The binder covers a largely helical surface near the C-terminus of acetoin dehydrogenase from Nocardia, where leucines, valines and a tryptophan form a hydrophobic patch bordered by charged side chains. All structures and outcomes here are computed, not measured: each effect comes from comparing predicted interfaces.

Target: MTIFGREAKVGEPDFYAGRVVALTGAGSGIGRELAIELNRRGAHLALAGRHDQSLRETQKLCTASGDVEVFQVDVCDRAAVADYAAGTVDRFGRCDVVLANAGILHVGGVESTSHEDFDTVMGINFGGMVNSVKAFLPHLLSAGQPARIATVSSALGLIGAAEHAPYCASKFAMRGFTESLRAELAPTNVAVTAVYPGGVRTSIARTALLAPDVDRREVVTRFEEQVARTGADEAAHIILAGVAQGRAQVLIGADAWLAGLAARVAGPHFGRIIKLVSKL

Starting minibinder, 94 residues: MTPFEELFLEQLRMQAKAINILQKTKDPEGMRREIEKIKKIGERKMKELIKKYGNTEEAREFKRLIEQFNELLMEPVEEEAKYIAEEREARGRR

Structure prediction before any mutation:
């Protein structure tokens, strides 16, 4: 039986069937849904995250035939990430796809945000992505078949928003790295995809780092009631389709698409236009 | 909000619906049809607003923005159609 890289059809090969996928941030949210869907498609998974129990919960939900291995890894720790890459290759013999999805949200004004929190956000979101990509890149280049890198940024990697400067900075930095890498790897077997999710129904607001003057309940309520409009399972399907196709960019949700358009054409009207987009 | 801002927001809401059609159905022809409807509604309502309030600088700027958004929304339509055609051609060669 064969499965294609879009929604599986009877009699067509799925891009992910039999492939080895390294996935960071796999313990919750989009990462958990990516793992579940990849497992259904017959992929073998190296799941990474900071919290061993959350990763084992994701592993338990992967009930199809693909093998799933869990690695408790802080993506900021280069040695631990190197061990994760080595362990993946030791367990599965290869790596075909890297989904750099680990990340955290931060909400707070620049004045009240500590240097430590700013460094933490940048270290996890940007530094962790760089560590993961660099550790796996040699194995992807030597895979002998089409291979993939995906970096999960945000719509806030396309536009800046008030009270989100550390997060936006980290997600914009991911864009620059990802675009440079895609150009560099264009002649190779490795396609590089930048993913820009809008509001996706996850717990990211509940675990956000907050400046001292920010009310967590208000952040969570606004996110869950007004911003998060795309299911995490739907986001996972969109990501996997675009990654398999080797697309340069994957935007998730109308909010990401329209914010991206505003950034390209609003010029001096950017503030007015972004306010209107936020009313969707 | 000004009447021109209200029209732009209305356009954004219709465009959001069209984007959701493409993402859920993978149907570039359906999205193309929706964009054409959005363009026609925007053109008609912009003419009505200009007749009522004048062809002010604000009117000209929002007309330009509406037209640019609708034009740029064709990019994902064309990209999705290209990938569908490429997949069909690859299958036909096997």
């Amino acid at each position: 039986m064969t499965i294609f890289g879009r929604e599986a059809k009877v009699g067509e090969p799925d891009f992910y069937a039999g492939r080895v996928v390294a996935l960071t941030g796999a313990g919750s949210g989009i990462g958990r849904e990516l793992a579940i869907e990849l497992n259904r498609r017959g992929a073998h998974l190296a799941l990474a995250g900071r919290h061993d129990q959350s990763l084992r919960e994701t592993q338990k939900l992967c009930t199809a035939s693909g093998d799933v291995e869990v690695f408790q890894v802080d993506v900021c720790d280069r040695a631990a990430v190197a061990d994760y890459a080595a362990g993946t290759v030791d367990r599965f013999g290869r790596c075909d796809v890297v989904l750099a999805n680990a990340g955290i949200l931060h909400v707070g004004g620049v004045e009240s945000t500590s240097h430590e929190d700013f460094d933490t956000v940048m270290g996890i979101n940007f530094g962790g992505m760089v560590n993961s990509v660099k550790a796996f890149l040699p194995h992807l280049l030597s895979a002998g078949q089409p291979a993939r890198i995906a970096t999960v940024s945000s719509a806030l990697g396309l536009i800046g928003a008030a009270e989100h400067a550390p997060y936006c900075a980290s997600k914009f930095a991911m864009r620059g790295f990802t675009e440079s890498l895609r150009a560099e790897l264009a002649p190779t077997n490795v396609a590089v995809t930048a993913v820009y999710p809008g509001g996706v129904r996850t717990s990211i607001a509940r675990t956000a780092l907050l400046a001292p003057d920010v009310d967590r309940r208000e952040v969570v309520t606004r996110f869950e009631e007004q911003v998060a409009r795309t299911g995490a399972d739907e986001a996972a399907h969109i990501i996997l389709a675009g990654v398999a196709q080797g697309r340069a960019q994957v935007l998730i949700g109308a909010d990401a698409w329209l914010a991206g358009l505003a950034a390209r054409v609003a010029g001096p009207h950017f503030g007015r236009i972004i306010k209107l987009v936020s009313k969707l | 909000m000004t009447p021109f801002e209200e029209l732009f927001l209305e356009q954004l809401r219709m465009q959001a619906k069209a984007i959701n059609i493409l993402q859920k159905t993978k149907d570039p022809e359906g999205m193309r049809r929706e964009i054409e409807k959005i363009k026609k509604i925007g053109e008609r309502k912009m003419k009505e607003l200009i007749k009522k309030y004048g062809n002010t600088e604000e009117a000209r700027e929002f007309k330009r923005l509406i037209e640019q958004f609708n034009e740029l929304l064709m990019e994902p339509v064309e990209e999705e159609a290209k990938y569908i055609a490429e997949e069909r051609e690859a299958r036909g060669r096997r």

The binder engages through its first and third helices. Its L12, I19 and F69 gather around target L258, while its E5, E58, E75 and E80 pair with target arginines. Each variant makes one substitution in the working design, meaning the best binder so far, initially the starting sequence.

R91->E reverses a charge at the end of helix 3, where the arginine forms a salt bridge with target E12 but lies near the like charge of target K9. With this substitution, the binder's predicted hold on the target is about the same, and R91 stays. The glutamate finds no stable partner; losing an attraction and a repulsion together may cancel out.

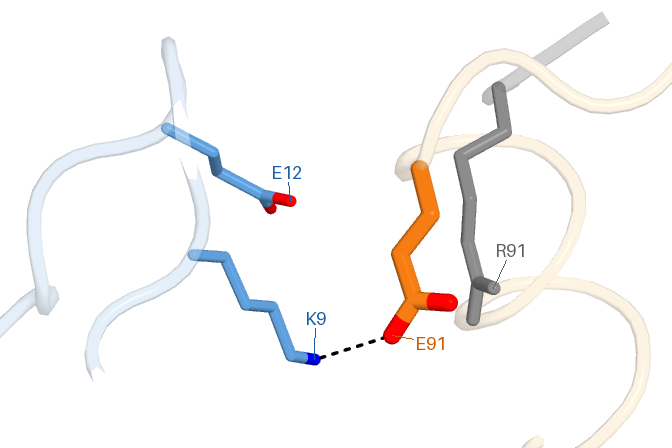
R91->E near target K9 and E12, with the old side chain gray, the new one orange and target residues blue. In every panel, a dashed line is a polar contact in that particular model; the description keeps to bonds found in a majority of the models.

Q23->K changes a helix 1 glutamine that hydrogen-bonds to the backbone of target L251 and G253. The computed verdict is a greatly impaired binder, so Q23 remains. The lysine forms a salt bridge with target E234, which apparently cannot replace the bonds made by an amide, a group able to both donate and accept them.

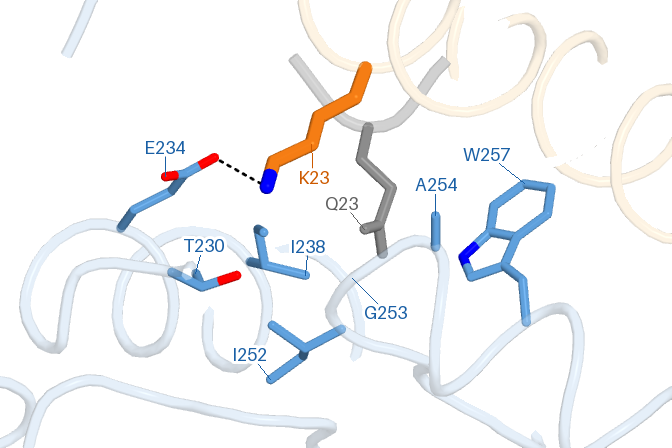
Q23->K among target residues including E234, G253 and A254.

N20->F puts an aromatic ring on helix 1, where the asparagine only grazes target A254. Predicted affinity goes down sharply, and the variant is dropped. The phenylalanine makes no lasting target contact. It may be too bulky for this spot, although the contacts do not explain so large a loss.

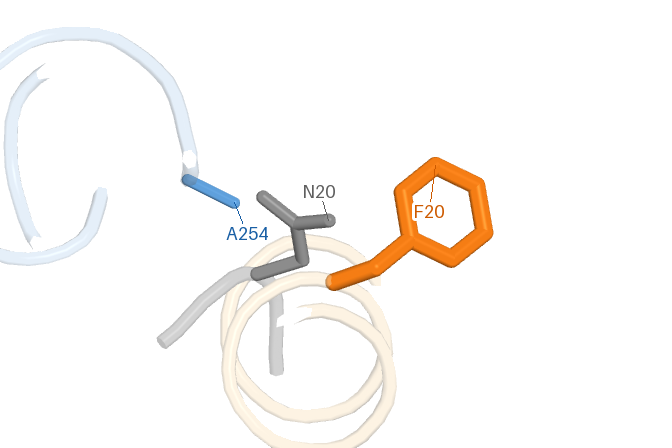
N20->F beside target A254.

P76->F replaces a helix 3 proline resting against target W257. Modelled binding is essentially preserved, and the working design is unchanged. The ring reaches target L251, W257, G260, L261 and R264, while binder L12 gains target L280 and binder L65 loses target H269. Touching more of the target does not necessarily make a better interface.

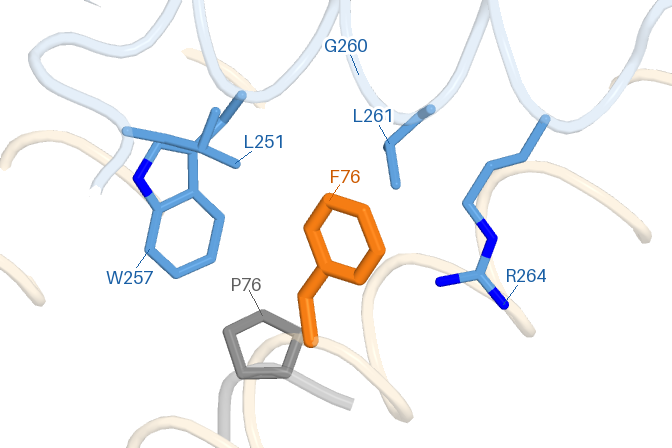
P76->F with target L251, W257, G260, L261 and R264.

P76->K exchanges the same proline on target W257 for a flexible, charged residue. When it is introduced, predicted binding improves, and this variant becomes the working design. The lysine still lies against W257, the L12 and L65 changes recur, and binder Y83 gains a backbone hydrogen bond to target Q245. Removing a proline can relieve a helix, but phenylalanine also removes it without benefit, so lysine may seat helix 3 in a way that favors the new bond.

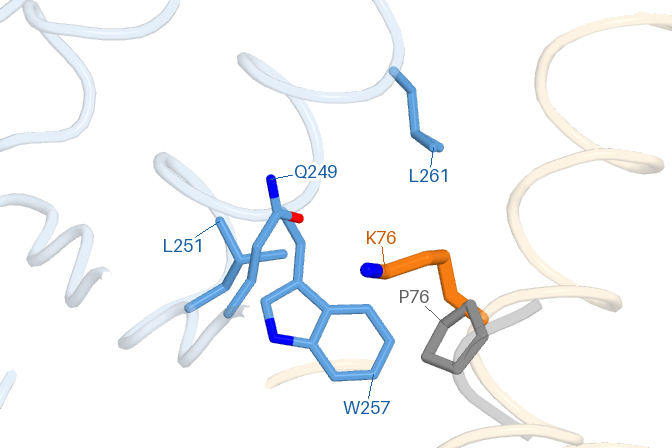
P76->K with target Q249, L251, W257 and L261.

F62->Y adds a hydroxyl to a helix 3 ring that leans on target R272. The expected consequence is that binding holds, and F62 is retained. The tyrosine only brushes target R272 and L276, and binder E5 and E58 lose their salt bridges to R272. The contacts leave it unclear why this costs so little.

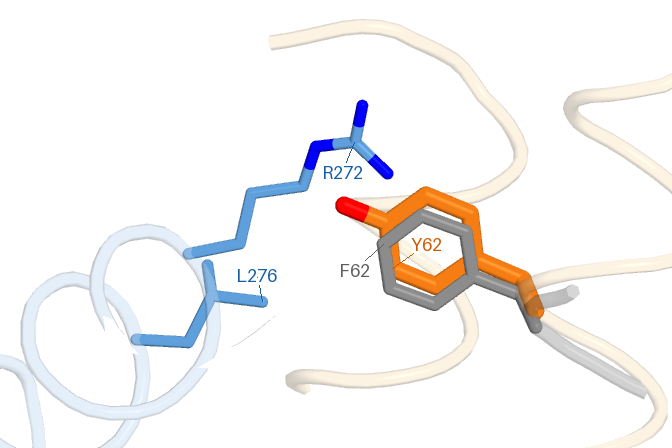
F62->Y beside target R272 and L276.

E87->P alters a residue late in helix 3 that lightly touches target Q245 in the working design. With proline present, the binder's grip is predicted to loosen, so E87 stays. The proline meets target R6, the binder shifts, and its Y83 loses the hydrogen bond to Q245. Proline lacks a backbone NH and probably distorts the helix here.

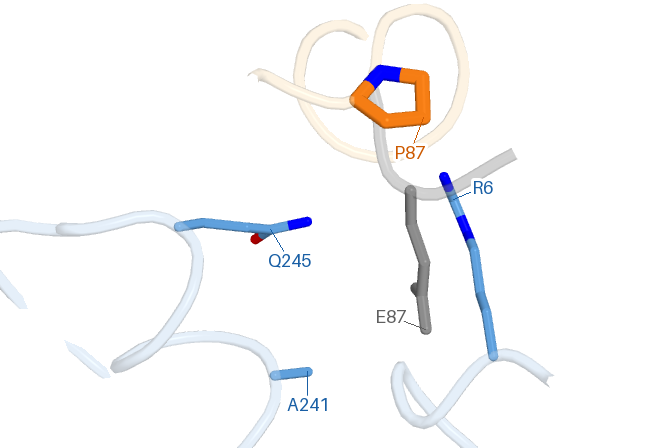
E87->P with target R6, A241 and Q245.

R91->K keeps the positive charge at a position that now just skims target V10. The modelled verdict is an equivalent binder, which is not carried forward. The lysine has no consistent contact, though binder R94 gains a salt bridge with target D14. Together with the glutamate result, this suggests that position 91 contributes little.

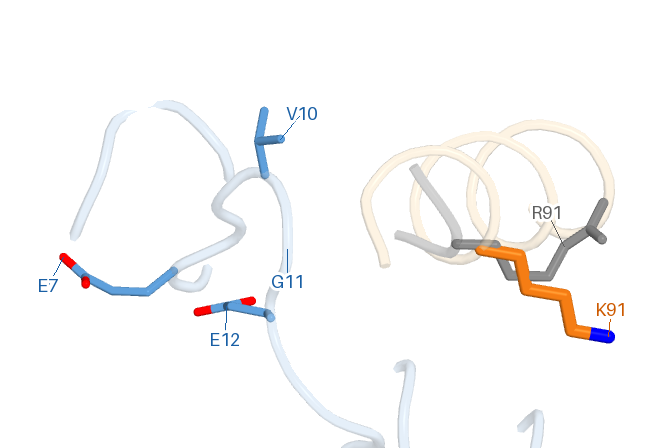
R91->K near target E7, V10, G11 and E12.

A90->N places an amide near the end of helix 3, where the alanine makes marginal contact with target V10 and E12. Predicted affinity stays about level, and A90 is kept. The asparagine merely grazes target G11, probably too peripheral a contact to matter.

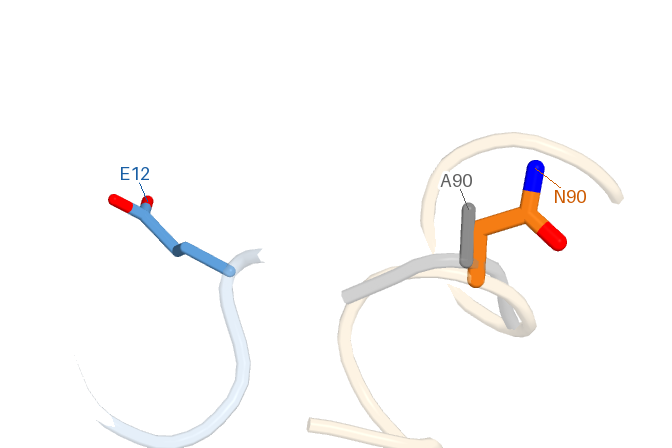
A90->N near target E12.

Y83->L removes a helix 3 tyrosine that lies against target Q245 and R247 and makes the backbone hydrogen bond to Q245. Computed binding is diminished, so the tyrosine remains. Leucine still touches Q245 but loses both the bond and R247. A broad aromatic ring likely spans these two long polar side chains better than a short, branched group.

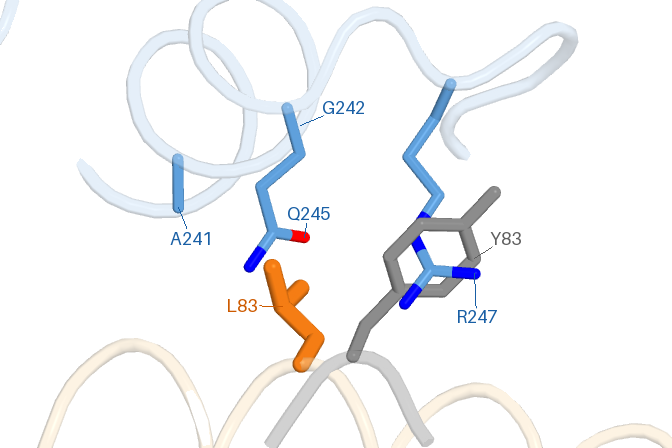
Y83->L with target A241, G242, Q245 and R247.

A90->L gives the alanine at the fringe of target V10 and E12 a larger hydrophobic replacement. When it enters the working design, predicted binding holds steady, and it is not adopted. The leucine settles on no target residue, although binder L65 regains target H269. Neither the polar nor the nonpolar substitution seems to find anything useful here.

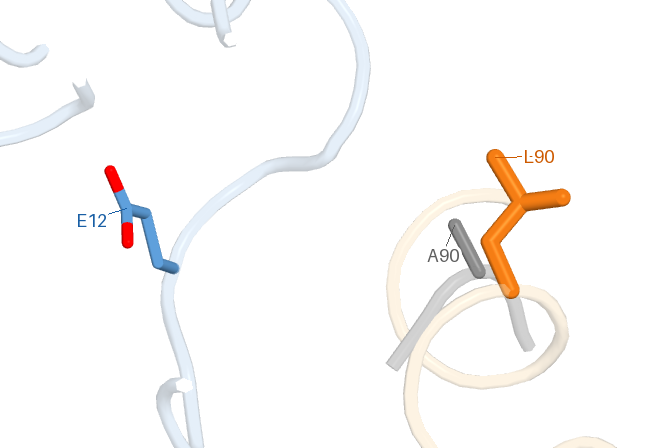
A90->L near target E12.

Q68->K adds a charge in the middle of helix 3, where the glutamine sits against target V265. The modelled consequence is little change in binding, and Q68 stays. Lysine keeps the same contact, plausibly because both side chains offer methylene groups to the valine.

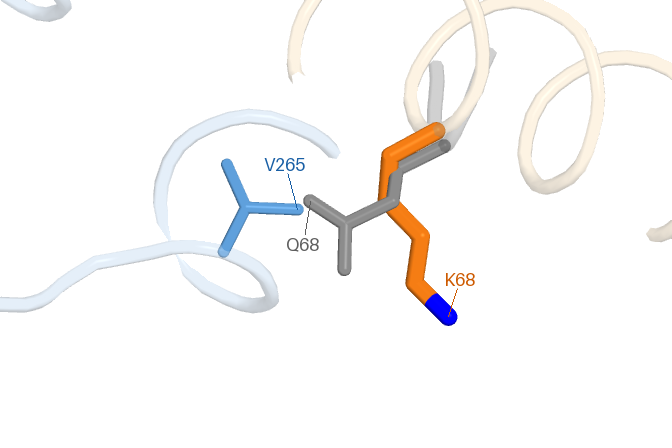
Q68->K beside target V265.

L22->F enlarges a helix 1 leucine that contacts target W257 in the working design. With phenylalanine present, the binder's hold is expected to tighten, and the substitution joins K76 in the working design. The partner is still W257, so the gain may come from a better fit between two aromatic rings.

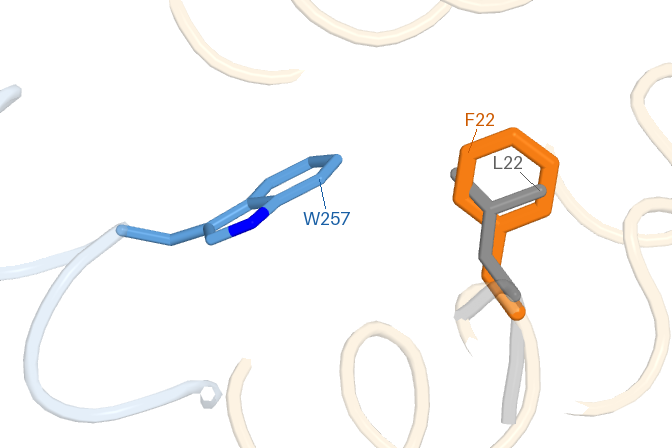
L22->F beside target W257.

E75->Q neutralizes a helix 3 glutamate that forms a salt bridge with target R264. The predicted verdict is a comparable binder, and E75 is retained. The glutamine scarcely reaches R264, and binder R94 loses contact with target K9. The bridge appears dispensable, perhaps because water competes for both charges.

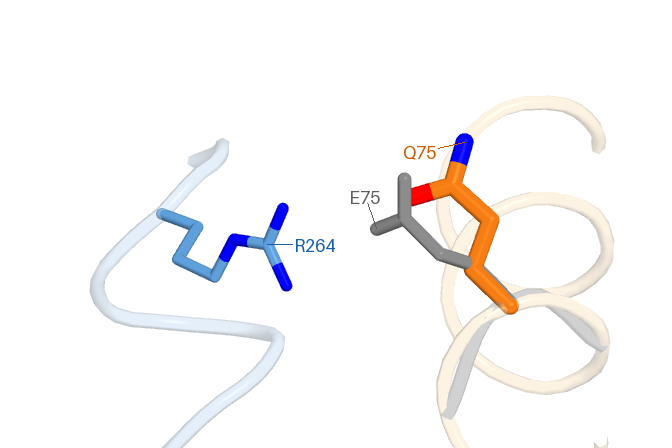
E75->Q beside target R264.

The best design overall carries P76->K and L22->F. It is predicted to bind far better than the starting design, and its interface is modelled with confidence.

Final sequence: MTPFEELFLEQLRMQAKAINIFQKTKDPEGMRREIEKIKKIGERKMKELIKKYGNTEEAREFKRLIEQFNELLMEKVEEEAKYIAEEREARGRR

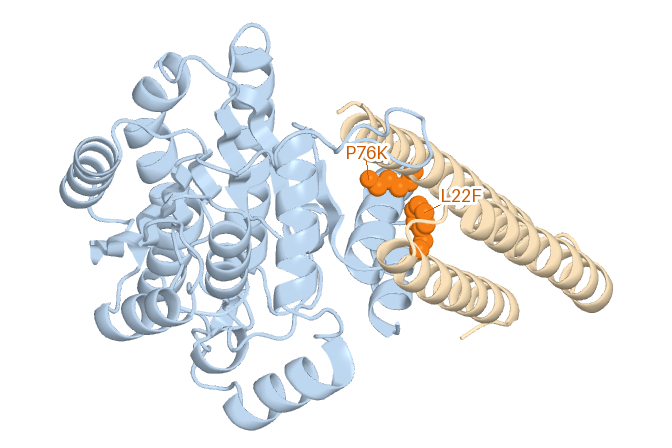
The final complex, with the target pale blue, the binder pale orange, and the side chains from L22->F and P76->K as orange spheres.

The predictions favor a binder that covers target W257, L258 and L276 with hydrophobic side chains, here F8, L12, I19, F22, F62, F69 and L73, most of them untested by substitution. Around W257, they prefer phenylalanine to leucine at binder position 22, and lysine to proline or phenylalanine at 76. They also favor the binder amides N20 and Q23, both hydrogen-bonded to target backbone in the final model, and tyrosine at 83 against target Q245 and R247.

Binder glutamates complement the target's arginines, though the bridges to R264 and R272 appear to matter little, and binder positions 68, 90 and 91 tolerate the substitutions tried. The changes to avoid, by these predictions, are a bulky ring at 20, lysine at 23, leucine in place of the ring at 83, and proline at 87.